# Tuning a minibinder against a Roadblock/LAMTOR2 domain

The target is a Roadblock/LAMTOR2 domain-containing protein from Nitrososphaerota.

Target sequence: MSVIVSEESGILSREIMSSEIEFICLINTRGRLVDSLGIDCIDMPQSSREMFFMKIALRNSMQRDFDDYLGHVDYCMTQRGNKKFITIPLSDKNTILAVIDKESNQNNVILNIIEMVRRNEQDLDKNILEVKS

Starting binder: NEIEELMEMAYDVLEEIEEVKDEIRKTKDPKEKEKLMAKLMSLEGTALELFELLEIEIKKEEQ

The two are predicted to dock like this:
Amino acid sequence: MSVIVSEESGILSREIMSSEIEFICLINTRGRLVDSLGIDCIDMPQSSREMFFMKIALRNSMQRDFDDYLGHVDYCMTQRGNKKFITIPLSDKNTILAVIDKESNQNNVILNIIEMVRRNEQDLDKNILEVKS
Amino acid sequence: NEIEELMEMAYDVLEEIEEVKDEIRKTKDPKEKEKLMAKLMSLEGTALELFELLEIEIKKEEQ
Repeated sequence: MSVIVSEESGILSREIMSSEIEFICLINTRGRLVDSLGIDCIDMPQSSREMFFMKIALRNSMQRDFDDYLGHVDYCMTQRGNKKFITIPLSDKNTILAVIDKESNQNNVILNIIEMVRRNEQDLDKNILEVKS
Repeated sequence: NEIEELMEMAYDVLEEIEEVKDEIRKTKDPKEKEKLMAKLMSLEGTALELFELLEIEIKKEEQ
């Protein structure tokens, strides 16, 4: 029983940061960063970076169109140069983006992020129940 | 400026796409659902066009 780690409302926990994750962020449905940890290693001008996040949000949205037929998207990964860009769509339509080195084991990173999300959803359910009462 | 205006338009379109998707999920009437699906396709096309325009304008400023 390792892991009642945080009762706070934020989804990104410092505990997710490991030597493998260089940057992790939460992107909302409009394509804006809501939260982030680590050093932003996406090497592009600010306007291009903002468009990159918007395109991630739209791509995730378009993939959800097929959920009724193909099931929920668990994750997507692209490898570019020395980096792996992992996106994990969330049930609230937000998207986690994690950036790791190409030599890193993406399977462990993905599993750890999914576990973090599940814990945060438990904390959110508690908060919603308290507000209603 | 033009990049800022295009960005704002793109944000609004992305938001409207999610709103239309929510409406589609609530709609039972096949004819109304078909109209909403057409609107969704139009909005998705608009978003892609805005991204193409943004790419053009961003490249102009970076040169």

All structures and binding effects here are computed rather than measured, so they may be mistaken.

## Round 1

The binder mutations Glu15→Lys + Asp22→Glu + Glu44→Lys are predicted to be tolerated, with no real gain, so the starting design remains the incumbent. On binder helix 2, Lys44 turns a like-charge pairing with target Asp65 into a salt bridge. On helix 1, Lys15 settles against target Arg30, but position 22 loses its bridge to target Lys93. The gains and the loss may cancel.

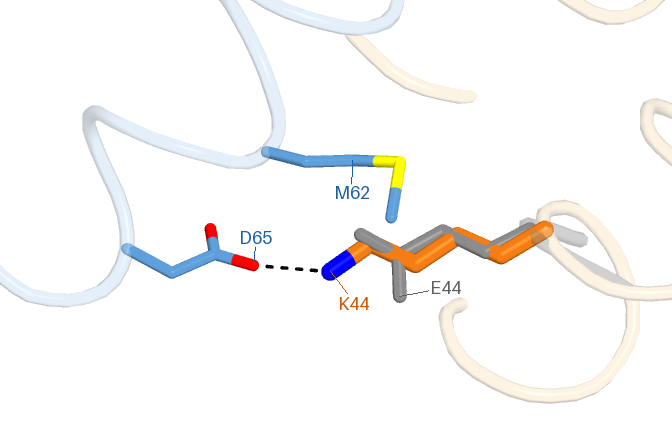
Glu44→Lys beside target Met62 and Asp65, with the old side chain gray, the new one orange and target residues blue. Only one of the repeated predictions is pictured each time, with dashes for its possible hydrogen bonds; the text follows the consensus of the predictions, so the two can differ.

## Round 2

Ile3→Gln + Leu14→Trp + Lys21→Asn underperforms in silico and is dropped. In the incumbent, Ile3 grazes target Ser47, Leu14 rests on target Arg30 and Met54, and Lys21 bonds with target Ser61 and Asp65. The mutant cannot be placed reliably, so crowding by tryptophan and the shorter reach of asparagine are only possible explanations.

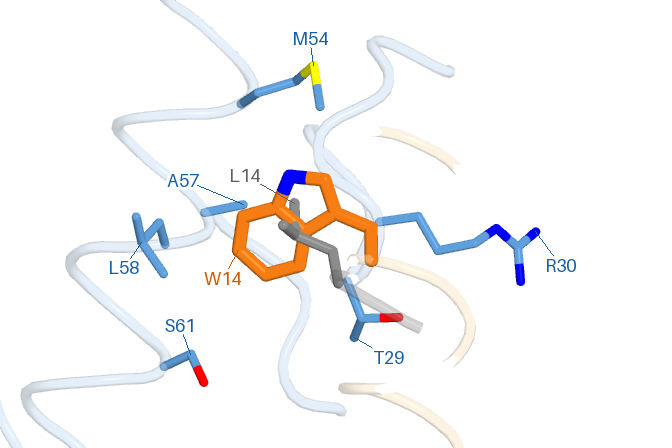
Leu14→Trp among target residues including Arg30, Met54 and Leu58.

## Round 3

With Met7→Thr + Tyr11→Arg + Glu55→Asp, predicted affinity is much higher, and this becomes the incumbent. Tyr11 lay against target Arg30, Arg32 and Met54, hydrogen-bonding to Arg32. Arg11 still touches both arginines, but now hydrogen-bonds to the target loop backbone at Arg30 and Gly31 and forms a salt bridge with target Glu50. Binder Glu8 also gains a bridge to target Arg30.

The smaller Thr7 keeps target Met54 while releasing Ser47 and Glu50, and Asp55 only brushes target Met51. Arginine's new bonds plausibly outweigh its proximity to the positive target Arg32, though the three mutations are not tested separately.

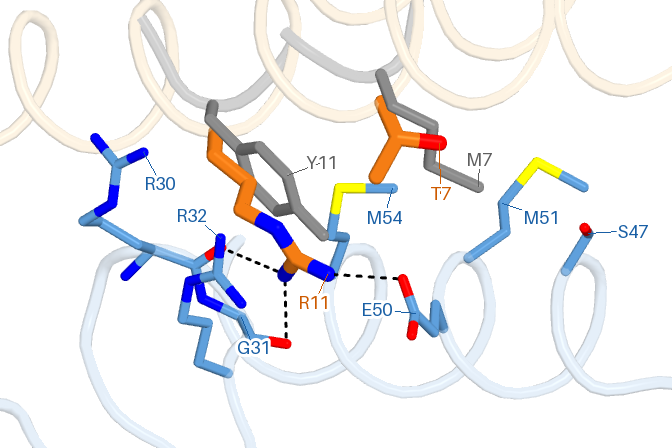
Tyr11→Arg and Met7→Thr near target Arg30, Gly31, Arg32, Glu50 and Met54.

## Round 4

Ala10→Ile + Glu34→Gly outperforms the incumbent in silico and is carried forward. Position 10 touches target Met54 before and after, and binder Arg11 now reaches that methionine too. Position 34 has no lasting target contact either way. The larger isoleucine may improve hydrophobic packing, but a contribution from glycine cannot be excluded.

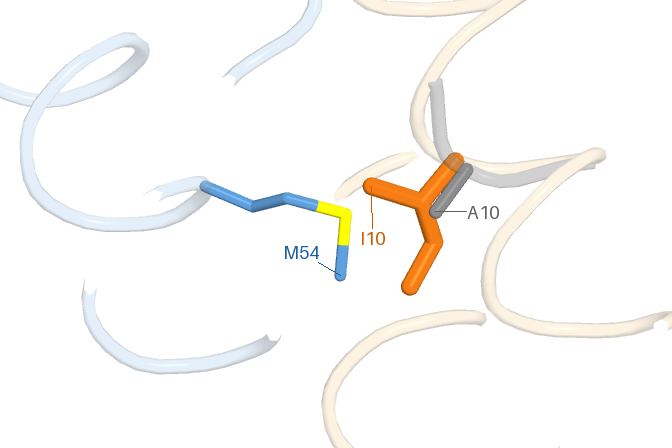
Ala10→Ile next to target Met54.

## Round 5

The predicted effect of Glu8→Ala + Phe51→Leu + Glu62→Gln is negative, so the incumbent stays. Ala8 gives up salt bridges to target Arg30 and Arg32, while Leu51 keeps target Met54 and Lys55 but loses Met51. A hydrogen bond from Gln62 to target Ser48 and new packing of binder Leu48 against target Leu58 apparently fail to compensate.

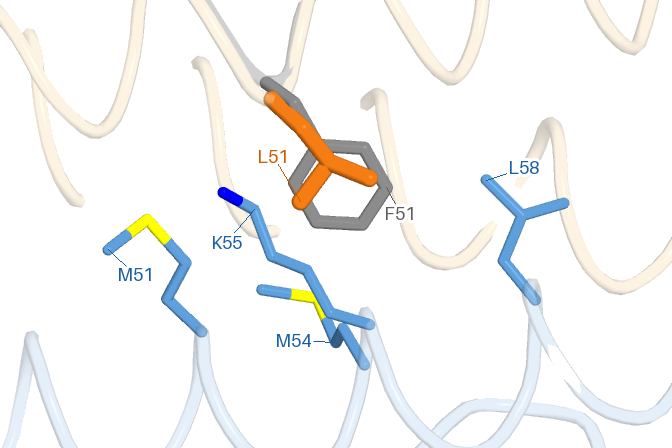
Phe51→Leu with target Met51, Met54, Lys55 and Leu58.

## Round 6

Lys21→Gln + Asp55→Gln is predicted to be severely damaging. Gln21 preserves the hydrogen bonds to target Ser61, but the salt bridge to target Asp65 becomes a hydrogen bond from a neutral side chain. Gln55 loosens contact with target Met51. The missing charge at position 21 is a reasonable suspect.

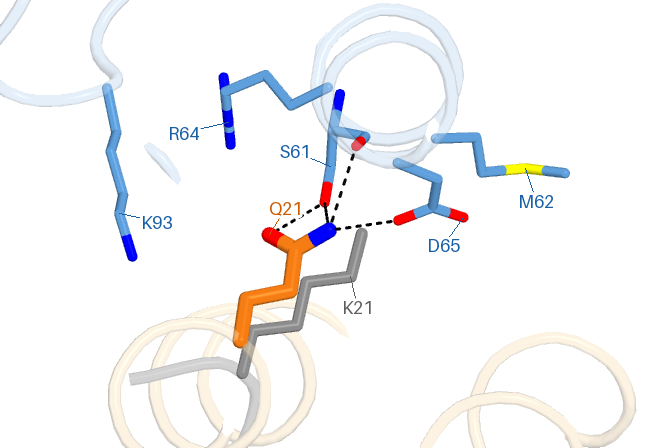
Lys21→Gln near target Ser61, Arg64 and Asp65.

## Round 7

For Glu18→Lys + Asp55→Leu, predicted affinity is far lower. Glu18 hydrogen-bonds to target Ser61 and pairs with target Arg64 and Lys93, whereas lysine retains only the packing against target Thr29. Leu55 still meets target Met51, so reversing the charge beside two basic residues is the likelier cause.

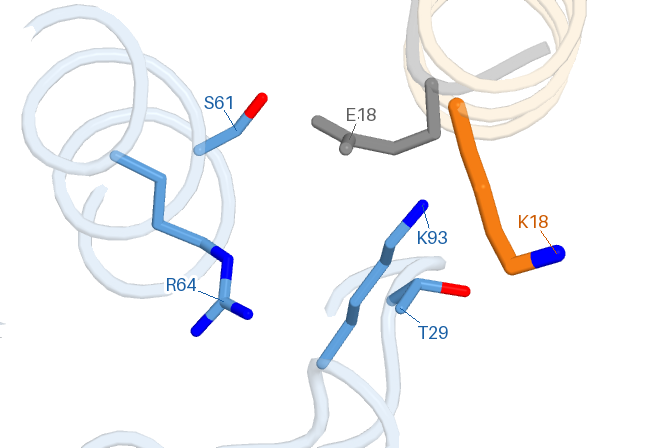
Glu18→Lys with target Thr29, Ser61, Arg64 and Lys93.

## Round 8

Arg11→Lys + Asp12→Gly + Leu54→Val underperforms badly in silico. These mutations alter the Arg11 network, Asp12's salt bridge to target Arg30 and Leu54's contact with target Met51. No dependable bound structure emerges, so the cause is uncertain. Lysine lacks arginine's broad hydrogen-bonding group, and both glycine and valine tend to weaken helices.

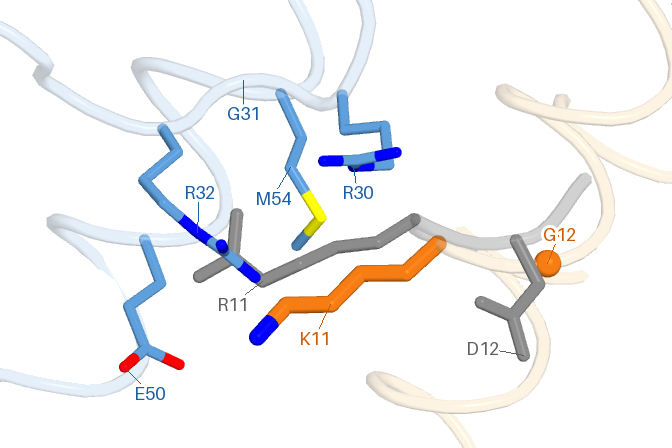
Arg11→Lys and Asp12→Gly near target Arg30, Gly31, Arg32 and Glu50.

## Round 9

Arg11→Tyr + Glu18→Tyr has a strongly negative predicted effect. The binder's placement is again unreliable, leaving no new contacts to read. Neutral tyrosines cannot reproduce the salt bridges from Arg11 to target Glu50 or from Glu18 to target Arg64 and Lys93, so two anchors are probably lost together.

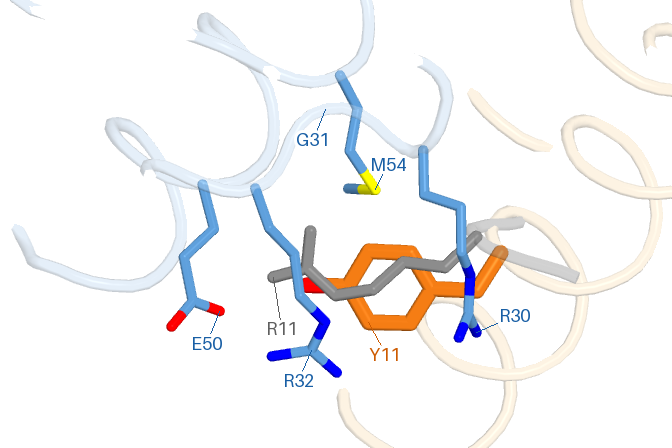
Arg11→Tyr beside target Arg30, Arg32, Glu50 and Met54.

## Round 10

After Leu14→Phe + Arg25→His, predicted affinity is much lower. Phe14 keeps leucine's contacts with target Arg30, Met54 and Leu58 and adds Gly31. Position 25, previously without a stable partner, skims target Asp68, and binder Lys21 now lies near the like-charged target Arg64. The contacts do not readily explain so large a drop, though the ring may fit poorly.

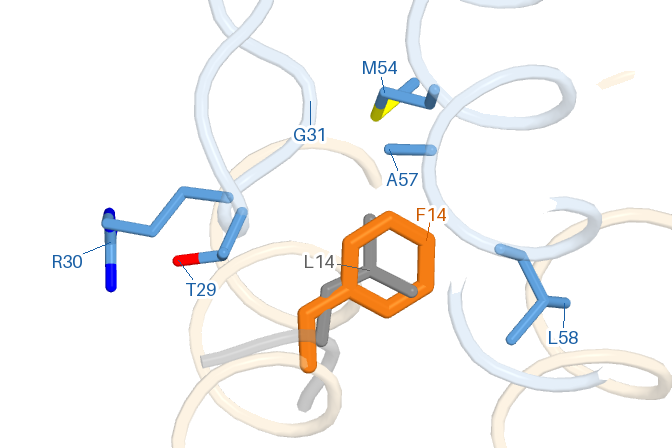
Leu14→Phe among target Arg30, Gly31, Met54 and Leu58.

## Round 11

Arg11→Glu + Leu14→Tyr + Lys21→His is predicted to be highly damaging. Glu11 pairs with target Arg30 and Arg32 but forfeits the loop backbone bonds and the bridge to target Glu50, while binder Glu8 and Asp12 lose their bridges to Arg30. Tyr14 trades packing against target Met54 for a bond to its backbone, and His21 holds target Asp65 by only a hydrogen bond. New contacts elsewhere seem unable to replace the disrupted network.

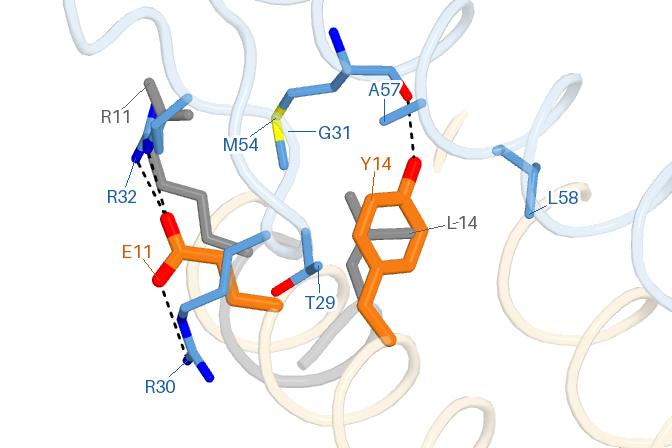
Leu14→Tyr and Arg11→Glu near target Arg30, Arg32, Met54 and Leu58.

## Round 12

Arg11→Phe + Glu15→Gly underperforms by a wide margin in silico. Phe11 covers target Arg30, Arg32 and Met54 as arginine does, but makes none of its polar bonds. Gly15 removes a salt bridge to target Arg30 and may loosen the helix. Packing alone appears insufficient at this loop.

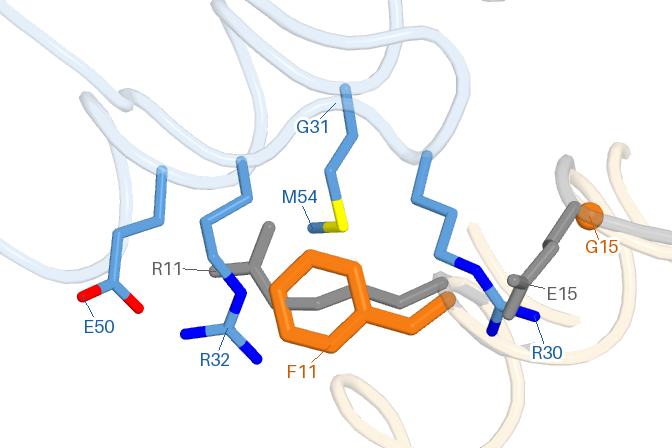
Arg11→Phe and Glu15→Gly with target Arg30, Arg32, Glu50 and Met54.

## Round 13

The predicted effect of Thr7→Tyr + Arg11→Tyr is sharply negative. Tyr7 adds packing against target Glu50 and a bond to the backbone of target Ser47. Restoring tyrosine at 11, however, removes the loop backbone bonds and the Glu50 bridge, and binder Glu8 and Asp12 no longer pair with target Arg30. This supports Arg11 as a contributor in round 3.

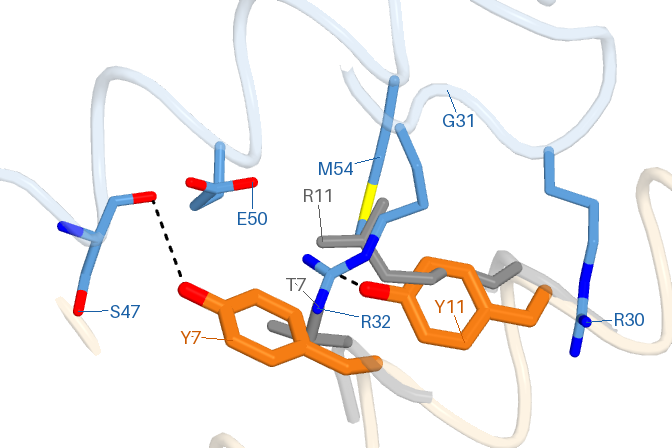
Arg11→Tyr and Thr7→Tyr near target Arg30, Ser47, Glu50 and Met54.

## Round 14

Ile10→Phe + Arg11→Gln + Leu14→Ala leaves predicted affinity far lower. Phe10 reaches target Leu58 as well as Met54, but Ala14 withdraws from both. Gln11 hydrogen-bonds to target Arg30 while losing Gly31 and Glu50. Reduced packing and a thinner polar network could both contribute.

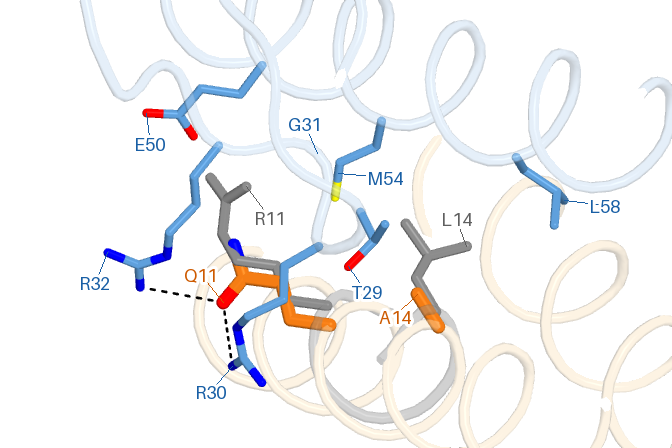
Arg11→Gln and Leu14→Ala with target Arg30, Glu50, Met54 and Leu58.

## Round 15

Thr7→Trp + Asp22→Gln + Glu62→Tyr underperforms heavily in silico. Trp7 spreads onto target Ser47 and Glu50, and Tyr62 leans on target Pro45, but Gln22 loses the salt bridge to target Lys93. That bridge also vanished in round 1 without a net cost, so the added bulk may share the blame.

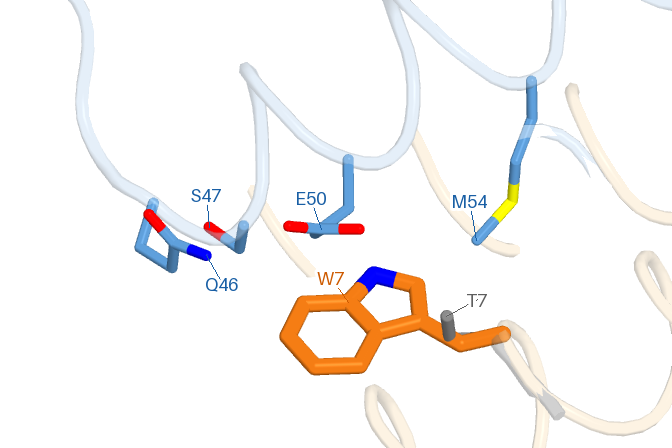
Thr7→Trp beside target Gln46, Ser47, Glu50 and Met54.

## Round 16

Lys26→Glu + Met41→Ala + Asp55→Gln is predicted to be tolerated, roughly matching the incumbent without replacing it. Positions 26 and 41 have no persistent target partners before or after, and Gln55 again eases away from target Met51. Since Asp55→Gln passes here, Lys21→Gln probably caused the loss in round 6.

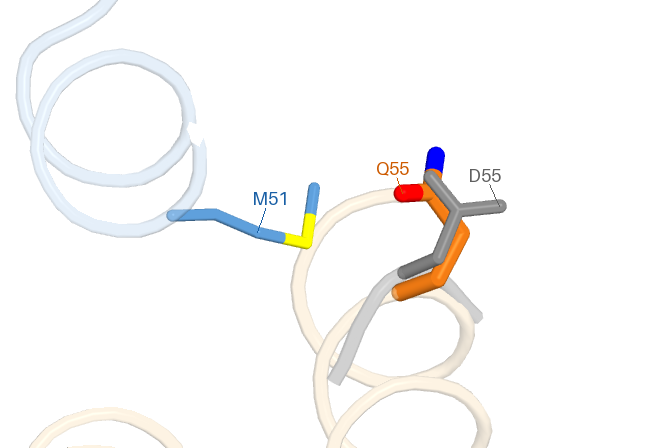
Asp55→Gln next to target Met51.

## Round 17

With Glu8→Arg + Ile10→Ala, predicted affinity is lower. Arg8 loses the salt bridges to target Arg30 and Arg32, as expected when like charges meet. Ala10 still touches target Met54, but offers less hydrophobic surface. Either mutation could be responsible.

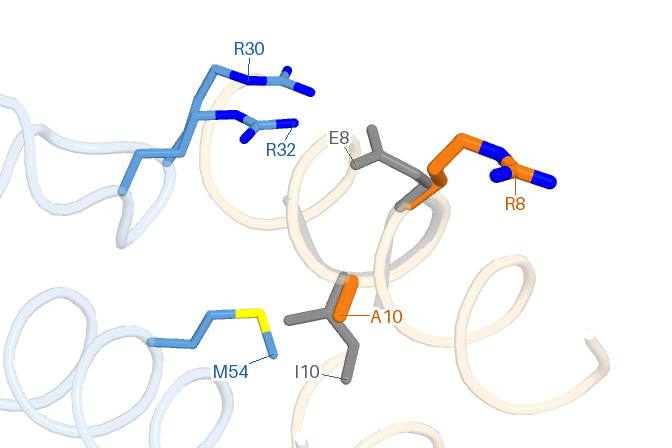
Ile10→Ala and Glu8→Arg with target Arg30, Arg32 and Met54.

## The final design and what the predictions favor

The best design comes from round 4. It carries Met7→Thr + Ala10→Ile + Tyr11→Arg + Glu34→Gly + Glu55→Asp, with a confidently modelled interface and much higher predicted affinity than the start.

Final binder: NEIEELTEMIRDVLEEIEEVKDEIRKTKDPKEKGKLMAKLMSLEGTALELFELLDIEIKKEEQ

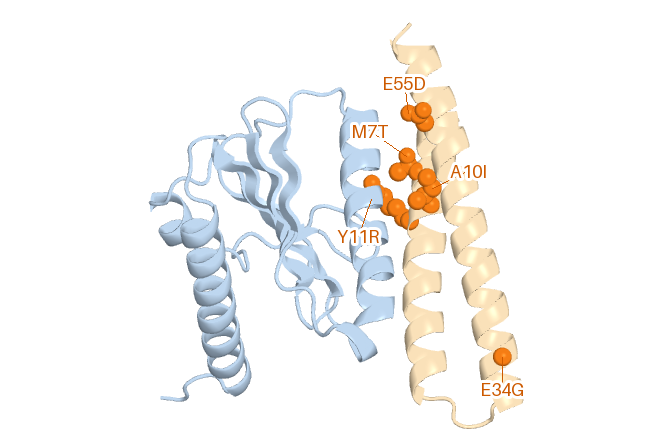
The final complex, with the target pale blue, the binder pale orange and side chains that differ from the start as orange spheres.

The predictions favor a binder whose first helix matches the target's charges site by site. Arg11 ties the target's Arg30–Gly31 backbone to its Glu50, while binder Glu8, Asp12 and Glu15 surround target Arg30. Further along, the preferred pattern is Glu18 facing target Arg64 and Lys93, Lys21 facing target Ser61 and Asp65, and, less certainly, Asp22 facing Lys93.

Around target Met54, they favor modest side chains on helix 1: Thr7, Ile10 and Leu14. On helix 2, binder Phe51 and Leu54 cover target Met51, while position 55 seems to allow some variation.

The changes to avoid are replacing Arg11, neutralizing or reversing the charges at 8, 18 and 21, and putting aromatic rings at 7 or 14. Every variant with such a change underperforms in silico, even when it gains contacts, although each carries other mutations that could share the cost.